The target is a DUF2188 domain-containing protein from Cupriavidus, possibly a single domain of it: MIMTSRNIHVMPDHDRGWAVTVEGPNGATVLFPTEAEAIAAGTDAAKQDGVELFIHDRDGWIRERNSFEPVKHCQS

The starting binder is a nanobody (VHH): QVQLAESGGGLVQAGGSLRLSCAASGRAISSLDVGWFRQAPGKERDFVAGIIARSGGTYYADSVKGRFTITRDNYKNTLYLQMDSLKPEDTAVYYCKGIPADAKYTEENSVWGQGTLVTVSS

Backbone model:
């Protein structure tokens, strides 16, 4: 049962560094001490799942979106 | 031109509930990455919760996870924030923010509402 894409977010985590979080109210979260480590892990997860990766700034809003979803081209 | 208008703020006792609305116009809310922010007196603006336009996926600040629920109704073109188990530290002006999902994430491409005040008394 596929209801929605489970995109991946890299977000600051209050006092514990950076979190890689799966979308949804029950999405899994993995903590990393640095933004670079979280981005590397989030990128690998998004590539594996074929979803988008959202990288957030320190105030929590999205600053970057990287899509790894399949792209369908109608012309050559 | 995209416009956002918040409503539903007010005074509520701790432990209570409140639902905020953010009506969008000028563009379908399903085409906007949207979210809620809040600013308490004397503090910086903090992120609260967001919805990704394309997936409908939700994400939350740790301080509100489990207590607040963000939803949208694409038919009514409205974003909602259901706030339960309210605490005095939730007192703030709440703002909705949107950005076209096909735009770069810059303040120039962003739209803010005017804000709605929520006061949680002990």

The site comprises target His9, Met11, Thr21, Phe54, His56, Arg63, Glu64 and Arg65 in strands, and Asn7, His14, Glu23, Gly24, Asp59, Gly60, Trp61 and Ile62 in loops. Both chains are numbered sequentially, not by an antibody scheme. Every structure described here, and every gain, loss or lack of effect, is computed rather than measured.

In the starting complex, binder Phe37 and Phe47 of the framework and Lys97 of CDR3 gather around target Trp61. From CDR2, Ile52 rests on target His9 and Phe54, Ser55 hydrogen-bonds to Asn7, and Arg54 forms a salt bridge with Glu69. CDR3 also runs along target Ile62 to Arg65. Each mutant is built on and compared with the baseline, the best design so far.

## Mutant 1: Y59W

Y59W, in CDR2, is expected to enhance affinity. The tyrosine lies against target His9, Met11 and His56. Tryptophan gives up His9, keeps the other two and reaches Trp61 and Ile62, while hydrogen-bonding to His56 and the Gly60 backbone. The larger ring probably fills this surface more fully while satisfying its polar groups. This mutant becomes the baseline.

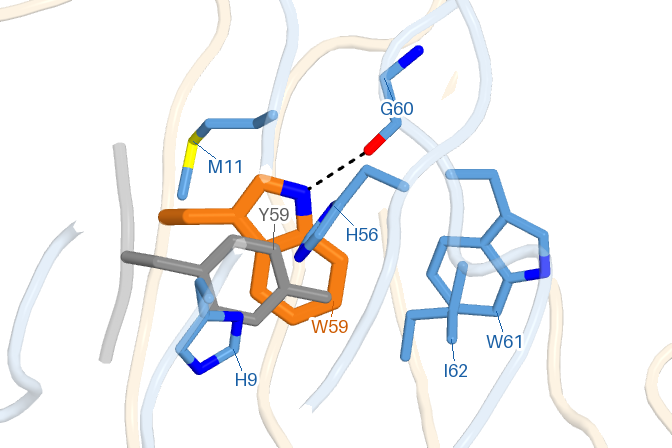
Y59W beside target His9, Met11, His56, Gly60, Trp61 and Ile62, with the old side chain in gray, the new one in orange and the target in blue. These views use one predicted model apiece and draw its polar contacts as dashes; the description keeps to bonds found in a majority of the models.

## Mutant 2: Y105M

Y105M, in CDR3, leaves predicted affinity about the same. Methionine covers the same stretch as tyrosine, target Ile62, Arg63, Glu64 and Arg65, which suggests that an aromatic ring is not required here. The baseline keeps Tyr105.

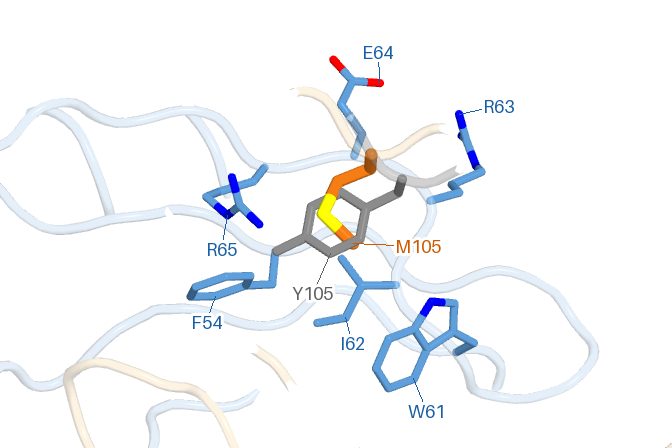
Y105M with target Trp61 and Ile62 to Arg65.

## Mutant 3: G35M+W59Y

The G35M+W59Y mutant is predicted to bind worse. In CDR1, Gly35 only grazes target Trp61, whereas methionine presses against Gly60 and Trp61. The restored Tyr59 returns to target His9, Met11 and His56 without the tryptophan's hydrogen bonds.

The nanobody also shifts. Binder Phe47 leaves target Gly60 and Trp61 for Met11, Ala101 loses its backbone hydrogen bond to target Arg65, and Arg54 approaches that same positive residue. Met35 may force this movement, but undoing Y59W could itself account for the decline.

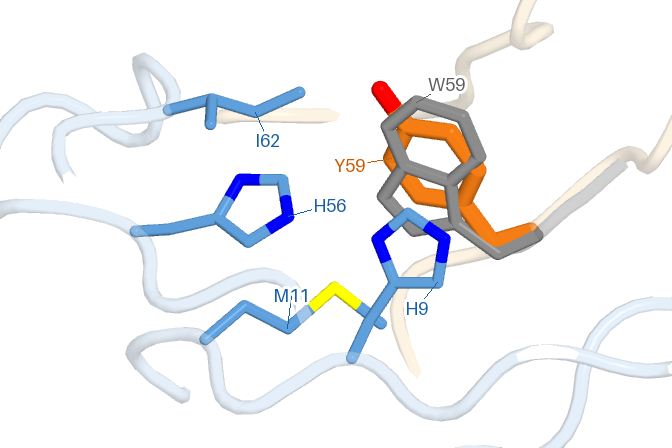
W59Y with target His9, Met11, His56 and Ile62, the old binder superimposed on the new pose.

## Mutant 4: R54H+Y105W

R54H+Y105W is expected to reduce affinity. Binder Arg54 forms salt bridges with target Glu52 and Glu69 in the baseline, while the shorter, mostly neutral histidine makes no lasting contact. Trp105 retains target Ile62 and Arg65 but trades Arg63 and Glu64 for Trp61. Binder Ala101 loses its bond to Arg65, and binder Asp62 gains one to target His14. Either mutation could be responsible.

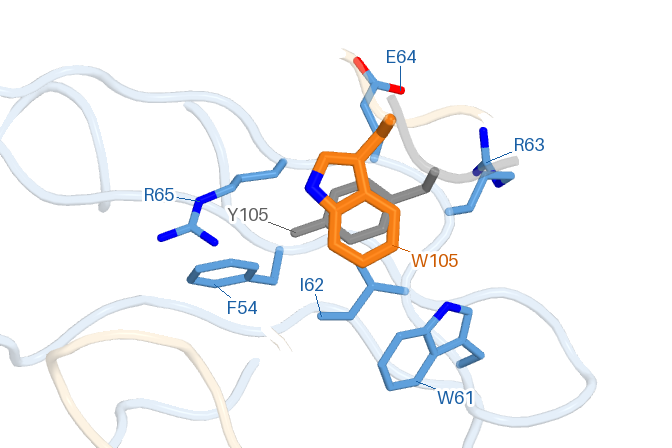
Y105W with target Phe54 and Trp61 to Arg65.

## Mutant 5: S55L

With S55L in CDR2, the nanobody is predicted to bind worse. In the baseline, Ser55 hydrogen-bonds to target Glu23. Leucine has no hydroxyl to offer and leans on target Ser5 instead, apparently a poor exchange at this polar edge. Again the bond from binder Ala101 to Arg65 disappears and one from binder Asp62 to His14 appears.

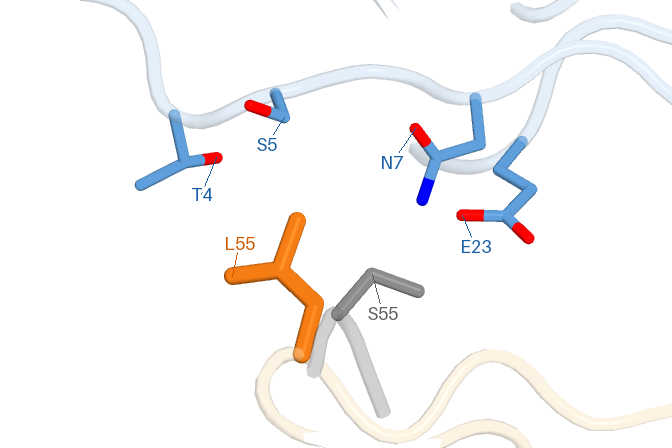
S55L with target Thr4, Ser5, Asn7 and Glu23.

## Mutant 6: G35L

A large drop in affinity is expected for G35L. No reliable binding mode emerges, so the leucine's contacts are unknown. Because Gly35 sits at the edge of target Trp61, a branched side chain plausibly takes up room that the indole needs.

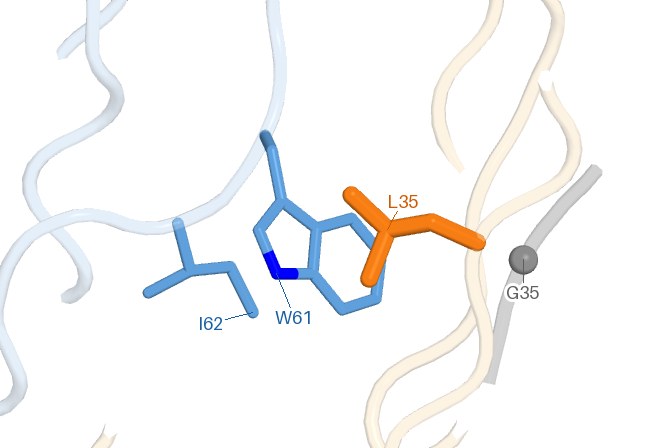
G35L with target Trp61 and Ile62, the mutant superimposed on the baseline pose.

## Mutant 7: R54K

R54K has essentially no effect on predicted affinity. Lysine keeps the salt bridge to target Glu69 but not the one to Glu52, and binder Asp62 gains a hydrogen bond to target His14. A long, positive side chain seems sufficient near these glutamates. The baseline retains arginine.

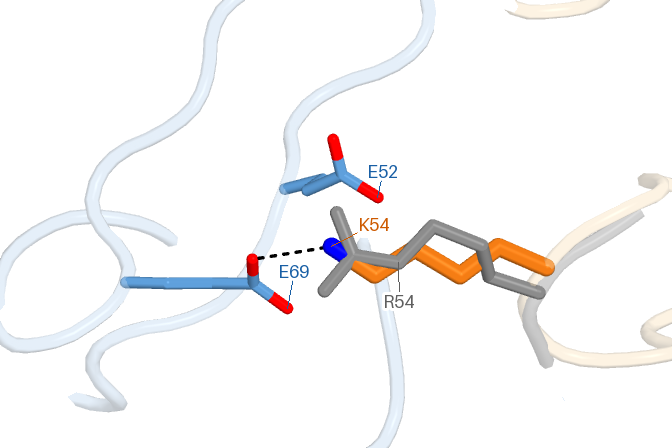
R54K with target Glu52 and Glu69.

## Mutant 8: Y105W

On its own, Y105W is predicted to bind much worse. The tyrosine's fit along target Ile62 to Arg65 gives way to a complex that cannot be modelled with confidence. The indole may be too broad for a spot that accepts tyrosine or methionine. The available contacts do not explain why mutant 4, which also carries Trp105, suffers less.

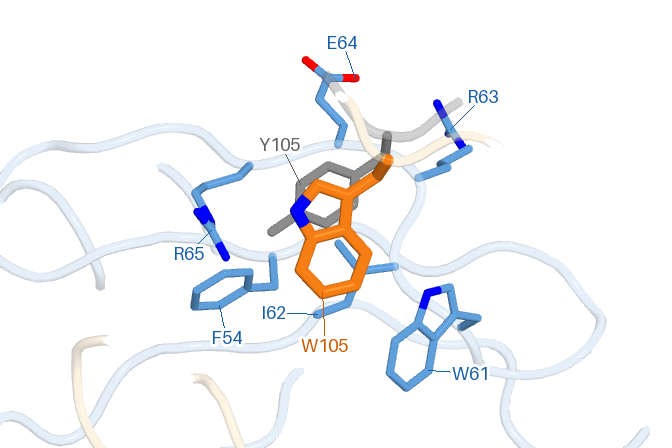
Y105W with target Phe54, Trp61 and Ile62 to Arg65.

## Mutant 9: G57V

G57V, in CDR2, is expected to reduce affinity. Glycine hardly meets target Glu23, while valine sits against it and gains no other partner. Covering a carboxylate with a short nonpolar group may cost more than it returns, although the contacts do not settle the cause.

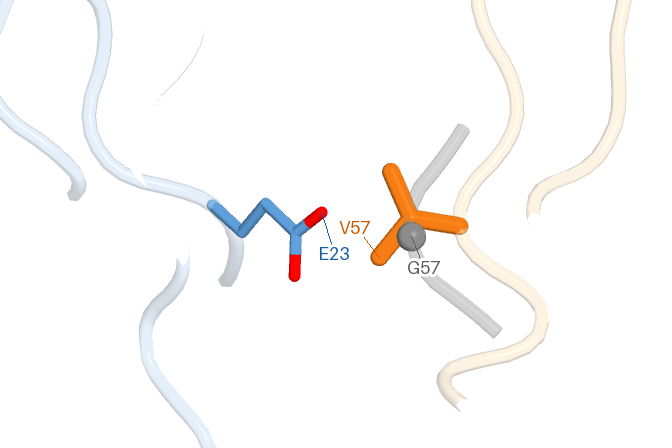
G57V with target Glu23.

## Mutant 10: G35D+R54Q

Predicted binding is far worse for G35D+R54Q, and the nanobody's placement is uncertain. Aspartate would put a charge beside target Trp61, where glycine leaves space, and glutamine removes the charge that pairs with target Glu52 and Glu69. Both could be harmful, and their effects cannot be separated.

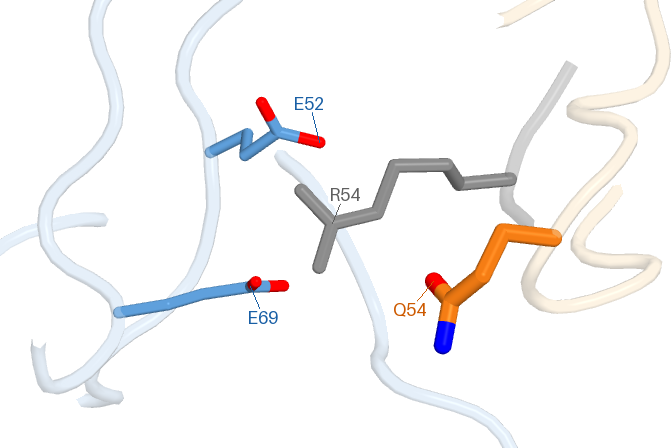
R54Q with target Glu52 and Glu69.

## Mutant 11: K97N

K97N, in CDR3, is expected to reduce affinity sharply. Lys97 lies against target Trp61, whereas the mutant yields no dependable complex. Lysine's long aliphatic chain and positive charge both suit an aromatic ring, and asparagine probably fails because it offers neither.

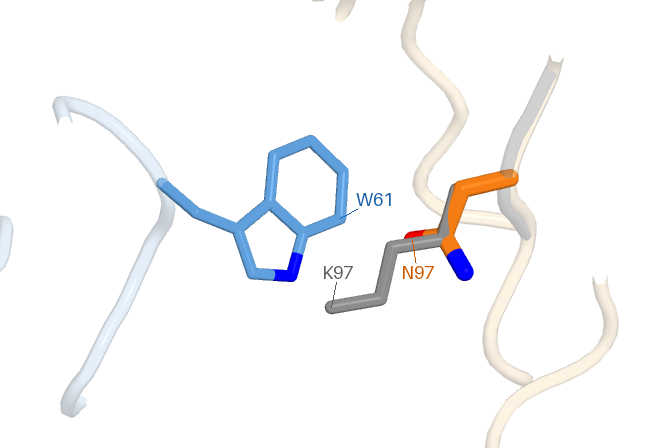
K97N with target Trp61, the mutant superimposed on the baseline pose.

## Mutant 12: S55T

The S55T mutant is predicted to bind worse. Threonine retains a hydroxyl, yet it loses the serine's hydrogen bond to target Glu23 and only brushes Ser5, Asn7 and Glu23. Together with S55L, this suggests that the bond matters and that even an added methyl group can disturb its geometry.

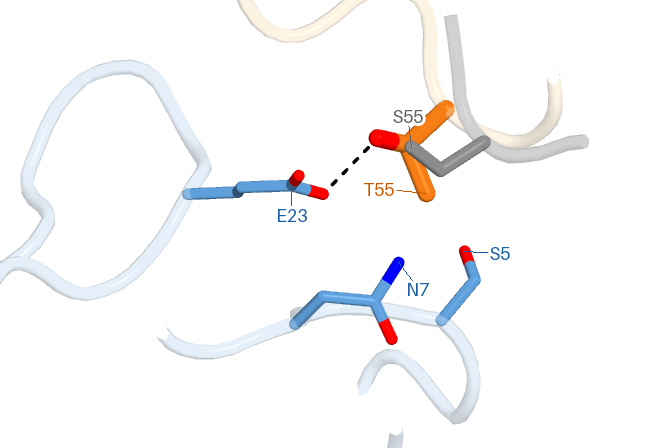
S55T with target Ser5, Asn7 and Glu23.

## Mutant 13: G50S

G50S, in CDR2, is expected to cause a large loss of affinity. Like Gly35, Gly50 makes only glancing contact with target Trp61, and with serine no convincing pose is found. Even a small side chain may intrude on the space for the indole.

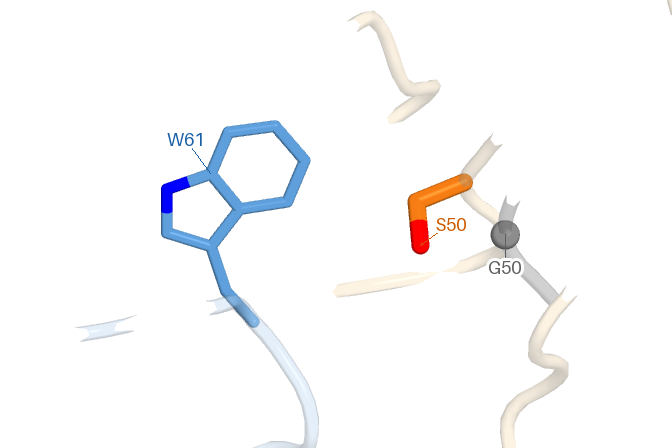
G50S with target Trp61.

## Mutant 14: G50V

G50V is also predicted to bind much worse. The glycine's light contact with target Trp61 again gives way to an unreliable model. Since polar and nonpolar replacements fare alike, lack of room is a likelier cause than polarity.

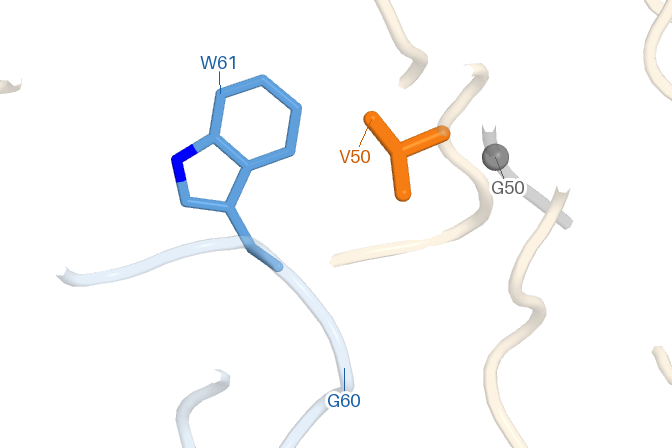
G50V with target Gly60 and Trp61.

## Mutant 15: G35V+D102A

For G35V+D102A, a steep reduction in affinity is expected. In the baseline, Gly35 skims target Trp61 and Asp102 of CDR3 skims target Arg65; the mutant has no well-defined pose. Crowding by valine would fit the other results at position 35, but removing a negative charge near Arg65 may contribute.

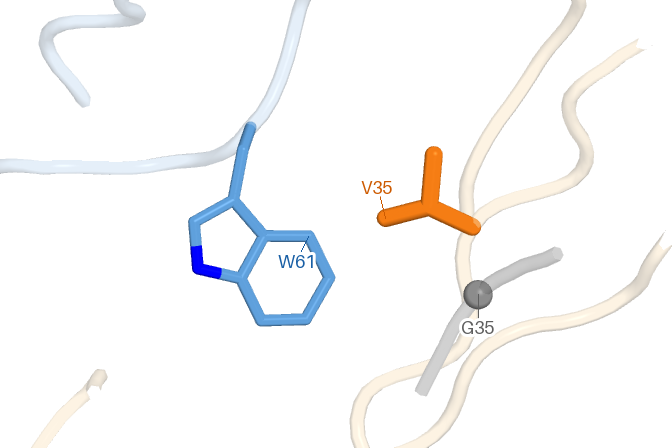
G35V with target Trp61.

## Mutant 16: G57W

G57W is expected to enhance affinity. Where glycine scarcely reaches target Glu23, tryptophan lies across His9, Met11 and Glu23. Unlike valine, the indole extends to the neighboring strand, where histidine and methionine are good partners for an aromatic ring. That reach probably explains the opposite outcomes, and it covers His9, which Y59W had given up. This mutant becomes the baseline, carrying Y59W+G57W.

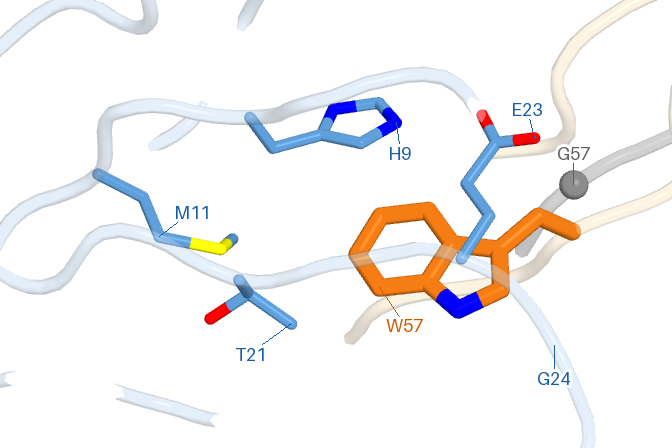
G57W with target His9, Met11, Thr21, Glu23 and Gly24.

## Mutant 17: D102W

D102W is predicted to bind about as well as the baseline. The aspartate's marginal contact with target Arg65 becomes a backbone hydrogen bond, but the indole finds no notable surface to cover. Side-chain identity seems to matter little in this exchange, and Asp102 stays.

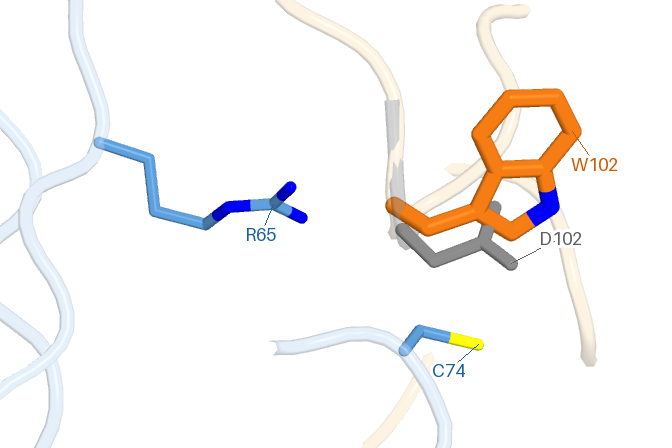
D102W with target Arg65 and Cys74.

## Mutant 18: R54K

Repeated on the baseline containing Trp57, R54K again leaves expected affinity essentially unchanged. Here arginine pairs with target Glu69 and lysine with Glu52, so either glutamate appears to serve. Arg54 is retained.

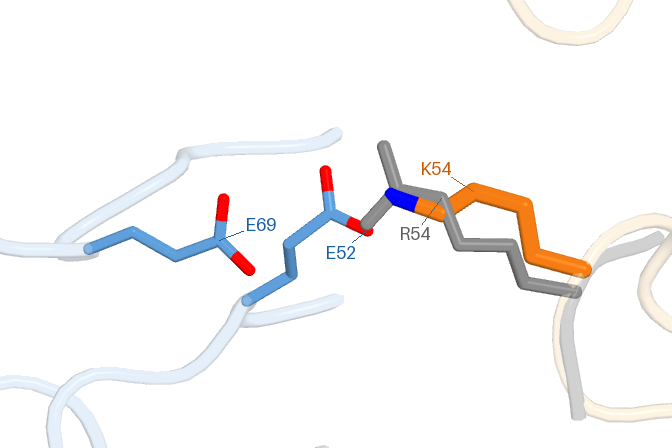
R54K with target Glu52 and Glu69.

## Mutant 19: A103S+Y105M

The CDR3 mutant A103S+Y105M is predicted to bind better. Ser103 keeps the alanine's backbone hydrogen bond to target Arg65, and Met105 covers Ile62 to Arg65 as tyrosine does. The new contact lies in CDR1, where binder Asp33 settles against target Ile62. A subtle repacking is possible, but the contacts do not clearly explain the gain. Y105M was neutral on an earlier baseline and A103S is untested alone, so neither can take the credit. Both are carried forward.

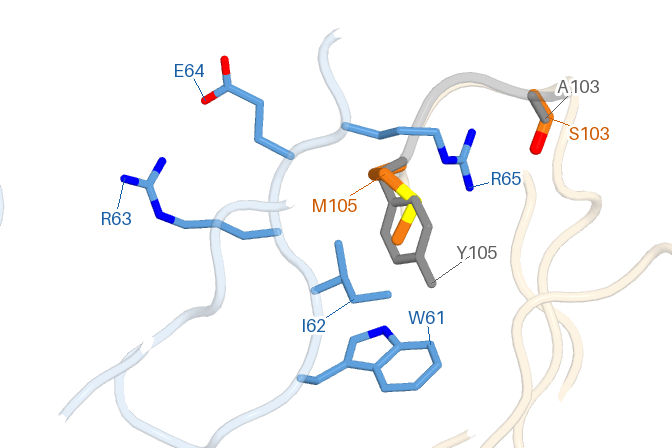
A103S+Y105M with target Trp61 and Ile62 to Arg65.

## Final design

The best design carries G57W+Y59W+A103S+Y105M. It is predicted to bind far better than the starting nanobody, with a confidently modelled interface.

Its sequence is: QVQLAESGGGLVQAGGSLRLSCAASGRAISSLDVGWFRQAPGKERDFVAGIIARSGWTWYADSVKGRFTITRDNYKNTLYLQMDSLKPEDTAVYYCKGIPADSKMTEENSVWGQGTLVTVSS

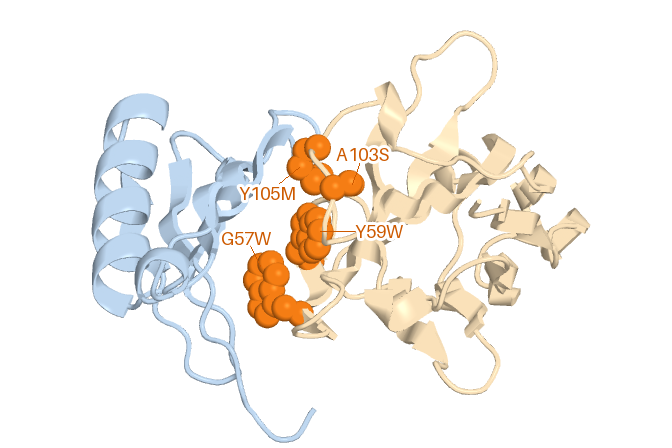
The final complex, with the target in pale blue, the binder in pale orange and side chains that differ from the start as orange spheres.

## What the predictions favor

The predictions favor a binder that encloses target Trp61 while leaving it room. Binder Phe37, Phe47, Trp59 and the long side chain of Lys97 supply the contacts, with glycine preferred at positions 35 and 50. Over target His9, Met11 and His56, they favor large aromatic residues: Trp57 spans to Glu23, and Trp59 combines close contact with hydrogen bonds. Binder Ile52 adds cover over target His9 and Phe54.

At the polar edge, serine is preferred at binder position 55 for its bond to target Glu23. Position 54 accepts arginine or lysine, although its salt bridge is not among the final design's main contacts. Along target Ile62 to Arg65, methionine or tyrosine suits position 105, and the final design holds Arg65 through backbone hydrogen bonds from Ala101 and Ser103 and a salt bridge from Asp33.

The changes to avoid, according to these predictions, are added side chains at 35 or 50, asparagine at 97, leucine or threonine at 55, valine at 57 and tryptophan at 105. Removing the positive charge at 54 is also suspect, though it is only tested alongside other mutations.